# Variants of a nanobody against a CPCC domain protein

The starting design was a 119-residue nanobody (VHH), modelled with all three CDR loops and one framework face resting against a bacterial cysteine-rich CPCC domain-containing protein.

Target sequence: MDSNKYGKFPCPCCGYYTLKYKADNTFQICPVCYWEDDGVQLHDIDYNGGANTVSLREAKINFEKFGVIEKHFREFVRPPLQDEKK

Starting binder: EVQLVESGGGVVQPGGSLRLSCAASGSISIFDKMYWYRQAAGIERELIATIDINGAGHYVDSVKGRFTISRDNSENTMYLQMNSLRAEDTGLYYCAATQRIGYDVVKYWGQGTLVTVSS

Structure prediction before any mutation:
């Protein structure tokens, strides 16, 4: 996906524009949901053997429920900033 | 200035073992998560193991049962015990760690240590 008007790229998990570079096996960590950009997990949404202990599909579900990819990362994330919302 | 320095790489025969260390310049208790990645020539870097702040390890399938990640906060060091090494384990091994600082998650990288598995 293309960047927003602030030059930020969307996180594959939460969709907020939190990344400095387009997600493509960059290992960037989203500060809103804590998803790590692992290219294998990006291209196989059900793969849970990569950088994240949950698959991208599970991470999206968890974000909807808990605001984070896994509960134990709650204290390490923040709400999206204004320039991250779109 | 957080620095991560890998050591313990070398040449080993198939079936052999190596223990990699990732020494931090400061306390590792500040890191949310620590990681081992590897990169073989001509291939993209891949995650191989992670360890969270509670000491729980996670492994990719290709190393599960052969590699063990651990951390020792008193030594400010993370380890990767590699057993039953195979030729396909050859590559440059990087440690990494993440820390929440202000509004960002900062990721620190080591320089890498070379592991060569050859007969």
């Amino acid at each position: 996906m293309d960047s927003n008007k602030y030059g930020k790229f969307p996180c594959p998990c939460c969709g907020y524009y939190t990344l400095k570079y387009k997600a493509d096996n960059t290992f960037q960590i989203c500060p809103v949901c804590y998803w790590e950009d692992d290219g294998v997990q990006l291209h196989d949404i059900d793969y849970n053997g990569g950088a994240n202990t949950v698959s991208l599909r599970e991470a999206k579900i968890n974000f909807e429920k808990f605001g984070v990819i896994e509960k134990h990362f709650r204290e390490f994330v923040r709400p999206p900033l204004q320039d991250e919302k779109k | 200035e957080v620095q991560l320095v890998e050591s313990g790489g070398g040449v080993v025969q198939p079936g052999g073992s190596l223990r990699l260390s990732c020494a931090a310049s400061g306390s590792i208790s500040i890191f949310d998560k620590m990681y081992w990645y590897r990169q073989a020539a001509g291939i993209e870097r891949e995650l191989i193991a992670t360890i969270d702040i509670n000491g729980a390890g996670h492994y990719v399938d290709s190393v599960k049962g052969r590699f063990t990640i651990s951390r020792d906060n008193s030594e400010n060091t993370m380890y990767l015990q590699m057993n039953s090494l195979r030729a396909e384990d050859t590559g440059l091994y990087y440690c990494a760690a993440t820390q929440r600082i202000g509004y960002d998650v900062v990721k620190y990288w080591g320089q890498g240590t070379l592991v060569t598995v050859s007969s």

Residues are numbered sequentially along each chain, not by an antibody scheme. In the binder's CDR3, Val105 covered target Ile29, Pro31 and Tyr34, Lys107 formed a salt bridge with target Glu36, and Arg100 and Tyr103 lay along target Phe76 to Leu81. Binder Asp32 and Thr98 both hydrogen-bonded to target Tyr34, while framework residues surrounded target Phe27.

All structures and effects described here were computed, not measured. Each mutant was compared with the reference, the best design up to that point, beginning with the starting binder.

## 1. D32F + K33V

Introduced into the binder, D32F + K33V gave a predicted affinity that was roughly conserved, so the reference stayed. The binder docked differently: position 32 left target Tyr34 and Phe76 for Phe27, and binder Val33 met target Ile29 and Glu36. New nonpolar contact may have offset the lost hydrogen bond.

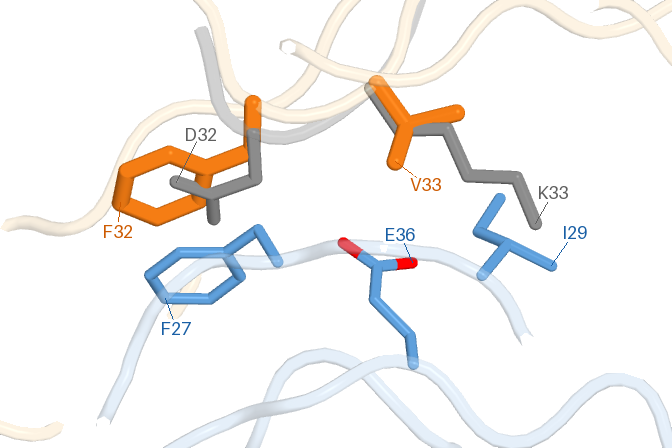
D32F + K33V near target Phe27, Ile29 and Glu36 (blue), with old side chains gray, new ones orange and the old binder overlaid on the new pose. Throughout, dashed lines are the polar contacts of just the one model drawn; some don't hold up in repeat predictions, and the text doesn't count them.

## 2. K33V + R100I + Y103W

Here is what K33V + R100I + Y103W did to this binder: it lowered predicted affinity. No reliable pose emerged. Binder Arg100 had hydrogen-bonded to the backbone of target Pro31 and Phe76, which an isoleucine side chain cannot do, and that loss may have contributed.

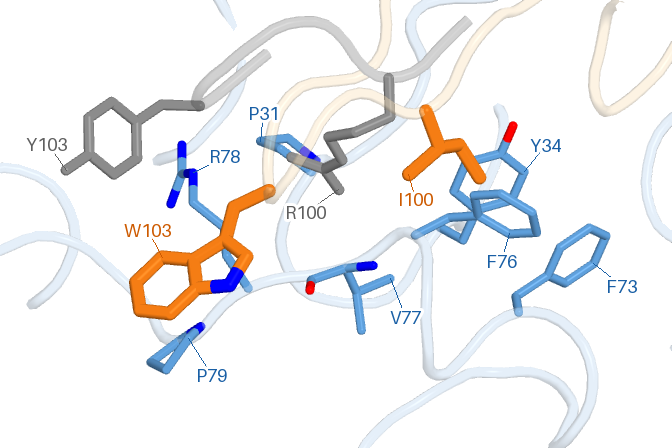
R100I + Y103W overlaid on the reference pose, near target Pro31, Phe76 and Arg78.

## 3. K33W + R100L + Y103Q

The binder bearing K33W + R100L + Y103Q was predicted to stick to the target less well than the reference. Its placement was uncertain. Leucine also lacks arginine's hydrogen-bond donors, though the bulk of binder Trp33 could have mattered too.

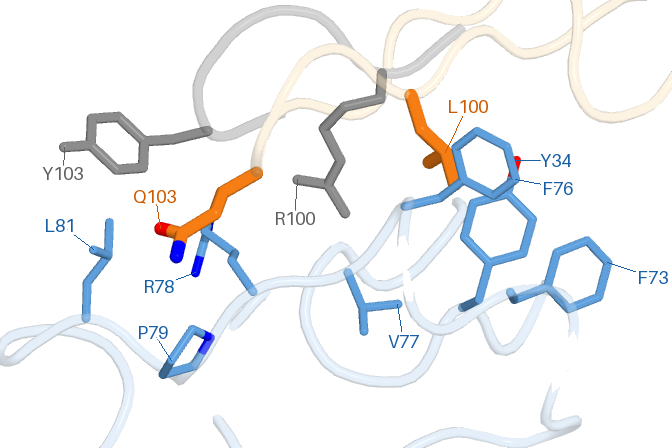
R100L + Y103Q overlaid on the reference pose, near target Phe76, Arg78 and Leu81.

## 4. R100L + Y103V

In our computational screen, R100L + Y103V was predicted to weaken binding. The pose was unresolved even with binder Lys33 intact, suggesting that disturbing CDR3 beside target Phe76 and Arg78 was enough to unsettle it.

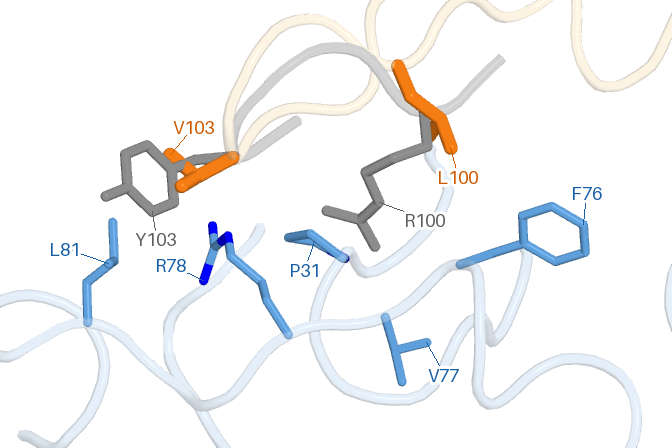
R100L + Y103V with target Pro31, Phe76, Arg78 and Leu81.

## 5. Y35H + H58Q + K107Y

With Y35H + H58Q + K107Y introduced, modelled affinity was compromised. There was no dependable structure to inspect. Tyrosine cannot reproduce the salt bridge from binder Lys107 to target Glu36, and the bond from binder His58 to the backbone of target Gly50 was also at risk.

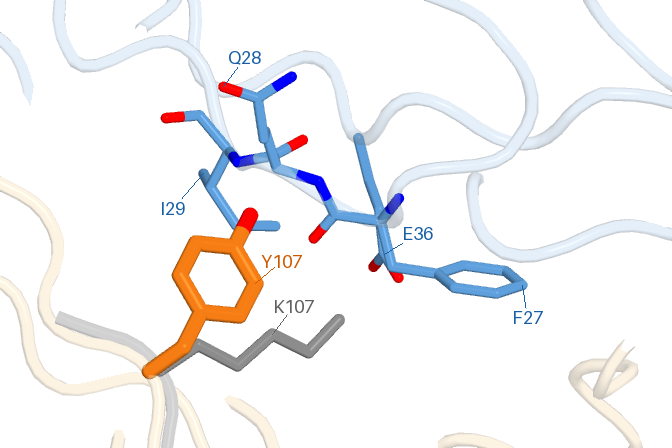
K107Y overlaid on the reference pose, near target Phe27, Ile29 and Glu36.

## 6. Y35K + Y103K

The effect of Y35K + Y103K was to lower computed affinity. The binder found no clear position. Its Tyr103 had rested against target Arg78 and Leu81, so a lysine there might be repelled by the arginine. Binder Tyr35 had only grazed the target.

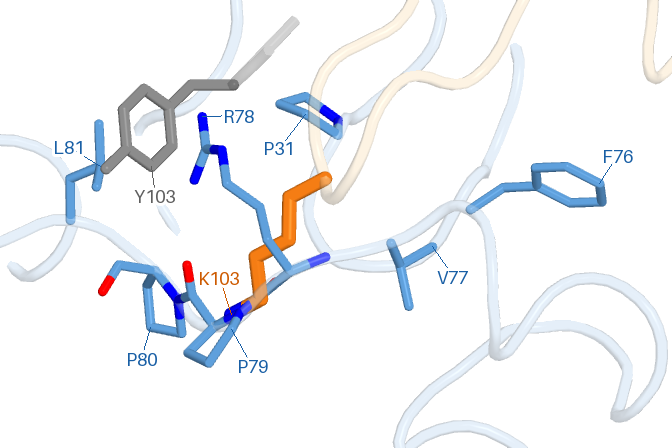
Y103K overlaid on the reference pose, near target Arg78 and Leu81.

## 7. D52N + Y103T

The binder bearing D52N + Y103T was expected to stick about as well as the reference, and was not carried forward. Binder Thr103 lost contact with target Leu81 but kept the main-chain hydrogen bond to target Arg78, which needs no particular side chain. Binder position 52 made no lasting contact in either form.

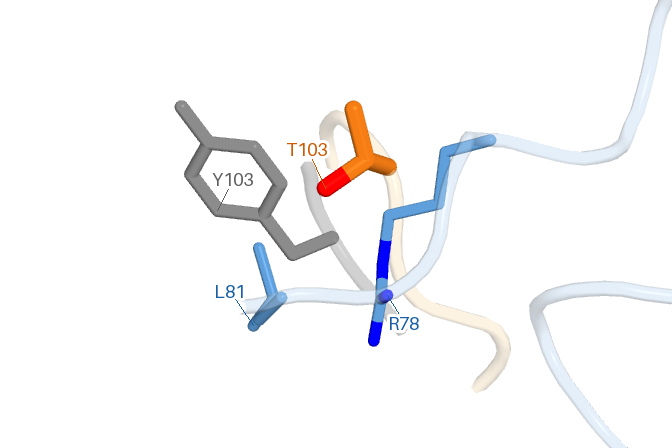
Y103T beside target Arg78 and Leu81.

## 8. D32L + T50L + H58N

In the screen, D32L + T50L + H58N was predicted to leave binding about unchanged, and the reference stood. The binder sat differently, with its Leu32 on target Phe27, its Leu50 on target Tyr34 and its Asn58 on target Phe76. Contact with these rings may have compensated for the hydrogen bonds that binder Asp32 and His58 had made.

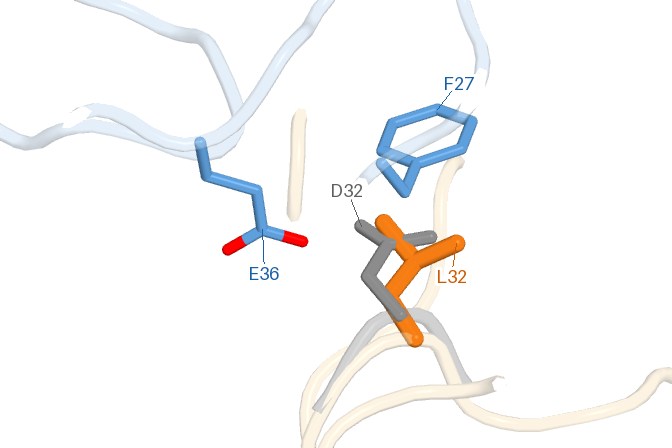
D32L near target Phe27 and Glu36, with the old binder overlaid on the new pose.

## 9. D52T + V105Y + K107D

Introduced together, D52T + V105Y + K107D gave a poorer predicted affinity. Without a trustworthy pose, two causes seemed plausible. Binder Asp107 would face the like charge of target Glu36, and tyrosine may be too large for the site on target Ile29, Pro31 and Tyr34.

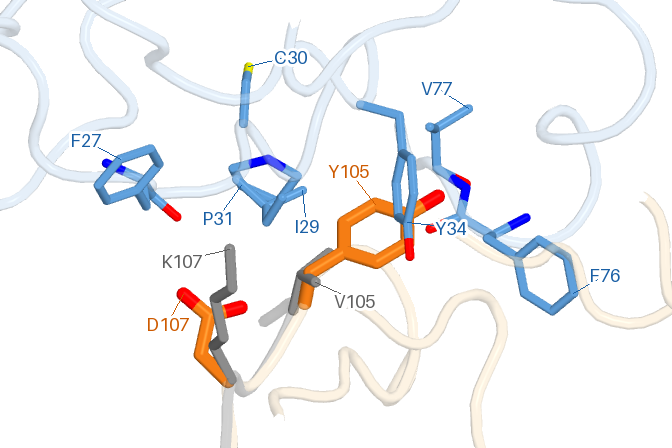
V105Y + K107D overlaid on the reference pose, near target Phe27, Ile29, Pro31 and Tyr34.

## 10. K33I + Y103V + V105T

What K33I + Y103V + V105T did was reduce modelled affinity. The docking was inconclusive. Threonine resembles valine in shape, but at binder position 105 it would bring a hydroxyl onto a largely nonpolar patch, a possible cost.

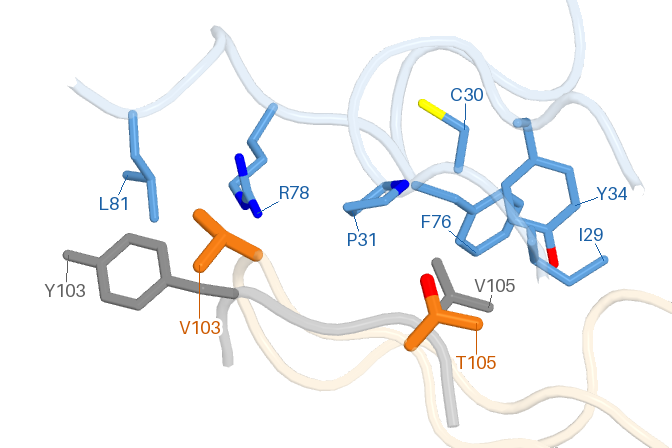
Y103V + V105T overlaid on the reference pose, near target Ile29, Pro31, Tyr34 and Arg78.

## 11. D32V + T98S

The binder bearing D32V + T98S was predicted to stick far better than the reference, and replaced it. Binder Val32 traded a hydrogen bond for nonpolar contact with the aromatic cluster of target Tyr34, Phe73 and Phe76. Binder Ser98 kept the bond to target Tyr34 while losing threonine's contact with target Ile29.

Elsewhere, binder Tyr35 gained a hydrogen bond to target Glu36, and binder Glu44 lost one to target Asn25. Fuller coverage of the rings or the smaller side chain at 98 could have helped, but the two changes were not separated here.

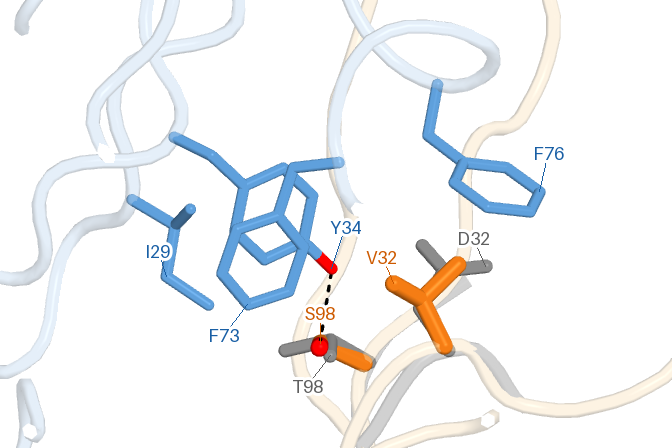
D32V + T98S with target Ile29, Tyr34, Phe73 and Phe76.

## 12. V32D + G57I + Y103V

Our screen predicted that V32D + G57I + Y103V would leave binding much the same, so mutant 11 remained the reference. Binder Asp32 regained its bond to target Tyr34, binder Val103 touched target Arg78 and Leu81, and binder Ile57 made no stable contact. Valine at 32 therefore seemed dispensable, at least alongside these changes.

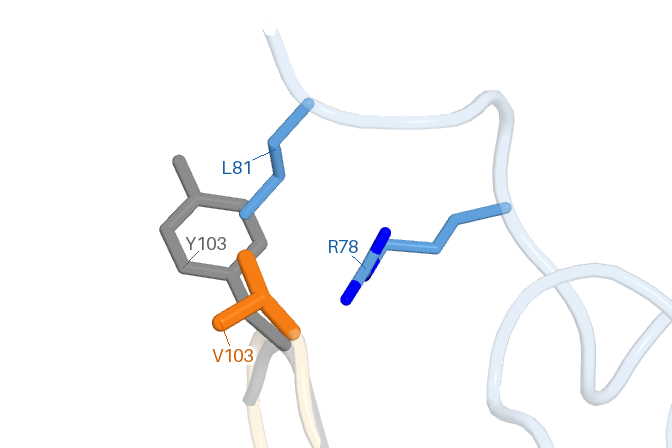
Y103V beside target Arg78 and Leu81.

## 13. S98T + Y103F + K107Y

Introduced into the binder, S98T + Y103F + K107Y gave a predicted affinity that was severely compromised. No pose was convincing. Binder Lys107 had lain against target Ile29 and paired with target Glu36, so losing its charge was a likely cost, perhaps compounded by the restored methyl group at 98.

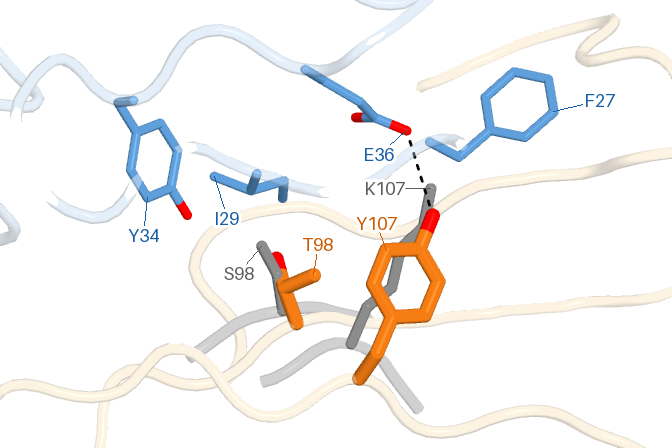
S98T + K107Y with target Phe27, Ile29, Tyr34 and Glu36.

## 14. Y35R + T50Y + K107W

Here is what Y35R + T50Y + K107W did: it sharply lowered computed affinity. The mutant could not be placed reliably. It replaced two partners of target Glu36, binder Tyr35 and Lys107, and added a large ring beside target Ala51. Any attraction between the new arginine and that glutamate apparently failed to compensate.

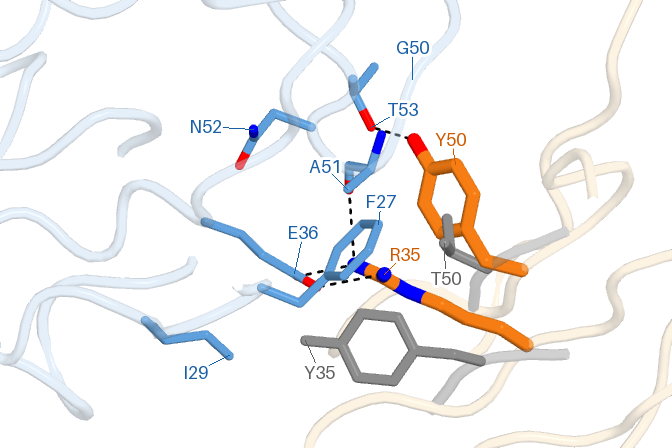
Y35R + T50Y with target Ile29, Glu36, Gly50 and Ala51.

## 15. K33I + Y103V + V105I

The binder bearing K33I + Y103V + V105I was expected to stick far less well than the reference. Its orientation remained uncertain. Binder Lys33 had hydrogen-bonded to the backbone of target Ala51, and the extra carbon of binder Ile105 might have crowded target Ile29, Pro31 and Tyr34. Neither effect was isolated.

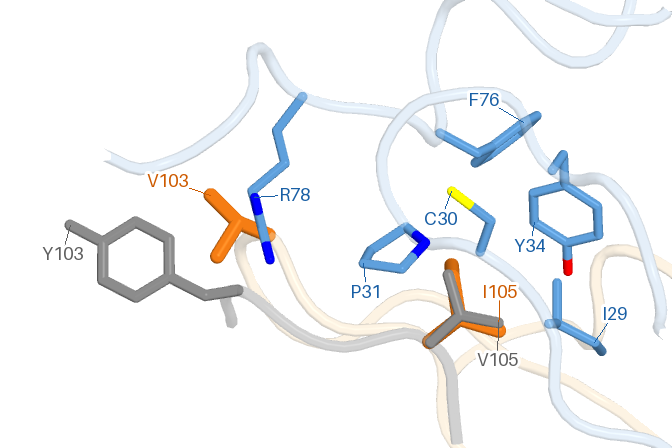
Y103V + V105I overlaid on the reference pose, near target Ile29, Pro31, Tyr34 and Arg78.

## 16. V32D + H58Y + Y103V

In the screen, V32D + H58Y + Y103V was predicted to weaken binding greatly. Binder Asp32 again bonded to target Tyr34, and binder Tyr58 gained hydrogen bonds to the backbone of target Gly49 and Gly50, while binder Asp52 lost its hold on target His72. Mutant 12 shared V32D + Y103V without such a drop, which casts suspicion on H58Y, although the contacts did not explain so large a loss.

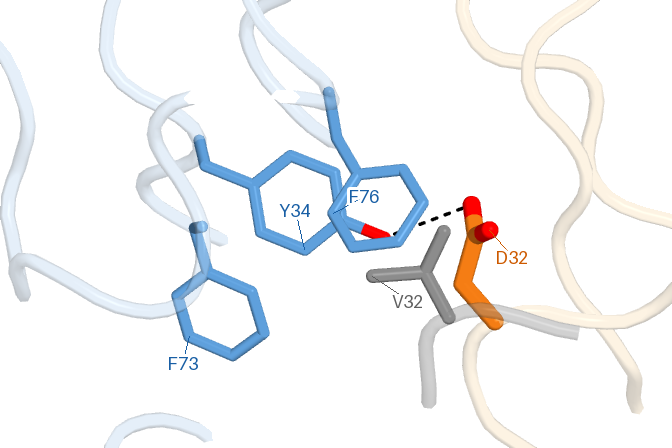
V32D with target Tyr34, Phe73 and Phe76.

## 17. V32N + H58K + V105I

With V32N + H58K + V105I introduced, modelled affinity was much poorer. The mutant put a polar amide where binder Val32 had met the target's aromatic cluster, added a charge at 58 and enlarged position 105. No well-defined pose was available to distinguish these effects.

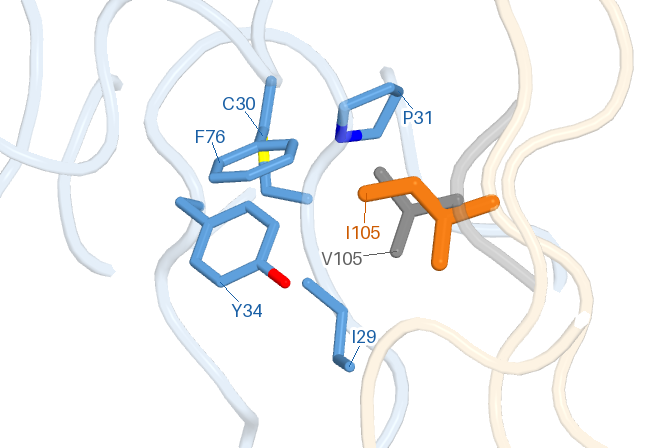
V105I with target Ile29, Pro31, Tyr34 and Phe76.

## 18. V32D + K33I + Y103V

The effect of V32D + K33I + Y103V was to raise predicted affinity greatly, making this the new reference. The pose shifted, and binder Ile33 gave up lysine's bond to target Ala51 to cover target Tyr34, Phe73 and Phe76. Binder Asp32 still touched target Phe76, and binder Val103 met target Leu81 while keeping its main-chain bond to target Arg78. Binder Glu44 reached target Val40 and Gly50, near the like-charged Asp38, and binder Tyr35 left target Glu36.

Comparison with mutants 12 and 16 suggests that Ile33 mattered, probably because a branched hydrocarbon suits those rings. Context mattered too, since mutants 10 and 15 also carried K33I + Y103V, but with binder Val105 replaced, among other differences.

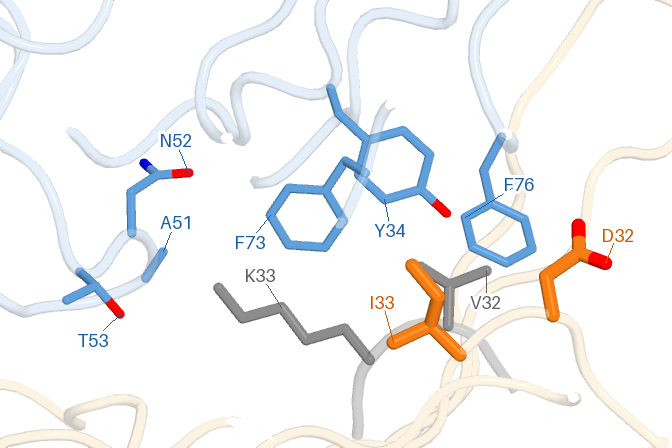
V32D + K33I with target Tyr34, Ala51, Phe73 and Phe76.

## 19. S98M + V105I

The binder bearing S98M + V105I was predicted to stick less well than the reference. Binder Met98 touched target Tyr34 but lost serine's hydrogen bond, while binder Ile105 met the same residues as valine had. The salt bridge from binder Asp104 to target Lys20 also disappeared. The larger side chains may have nudged CDR3, at a cost that new bonds from binder Tyr35 and Arg100 did not repay.

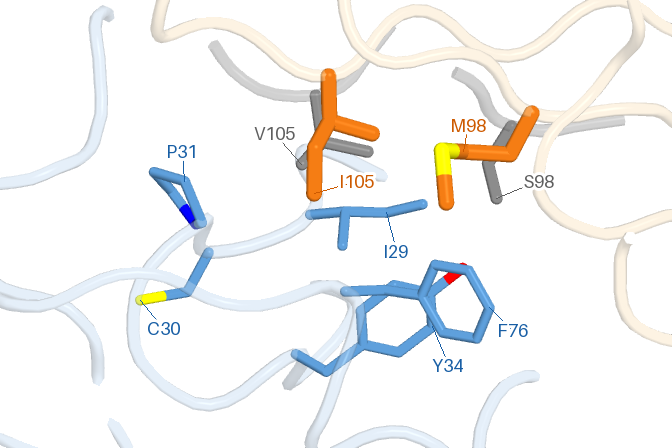
S98M + V105I with target Ile29, Pro31, Tyr34 and Phe76.

## What the predictions favored

Mutant 18 ranked highest, with predicted binding far better than the start and a confidently modelled interface. Because position 32 returned to aspartate, its net changes were K33I + T98S + Y103V.

Final binder: EVQLVESGGGVVQPGGSLRLSCAASGSISIFDIMYWYRQAAGIERELIATIDINGAGHYVDSVKGRFTISRDNSENTMYLQMNSLRAEDTGLYYCAASQRIGVDVVKYWGQGTLVTVSS

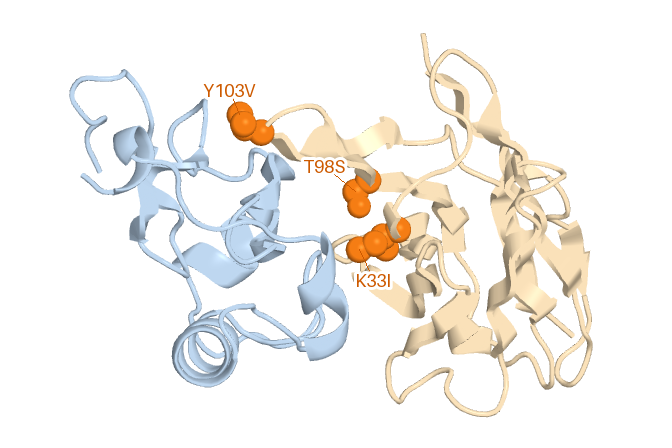
The final complex, with the target pale blue, the binder pale orange and side chains that differ from the start shown as orange spheres.

The predictions favored a branched nonpolar side chain over target Tyr34, Phe73 and Phe76, supplied by binder Ile33 in the best design and Val32 in mutant 11. Nearby, they favored a small hydroxyl at binder position 98 to bond with target Tyr34, valine at 105 on target Ile29 and Pro31, and lysine at 107 opposite target Glu36. In the final model, binder Tyr37 also bonded to that glutamate, and binder Asp104 paired with target Lys20. Binder position 103 was more tolerant, with tyrosine, threonine and valine all able to keep the main-chain bond to target Arg78.

The predictions disfavored larger or more polar residues at binder position 105, loss of the positive charge at 107, aliphatic replacements for Arg100 and substitutions of Tyr35. Every mutant with one of these ranked below its reference, although each carried other changes as well, so the individual costs remain inferences.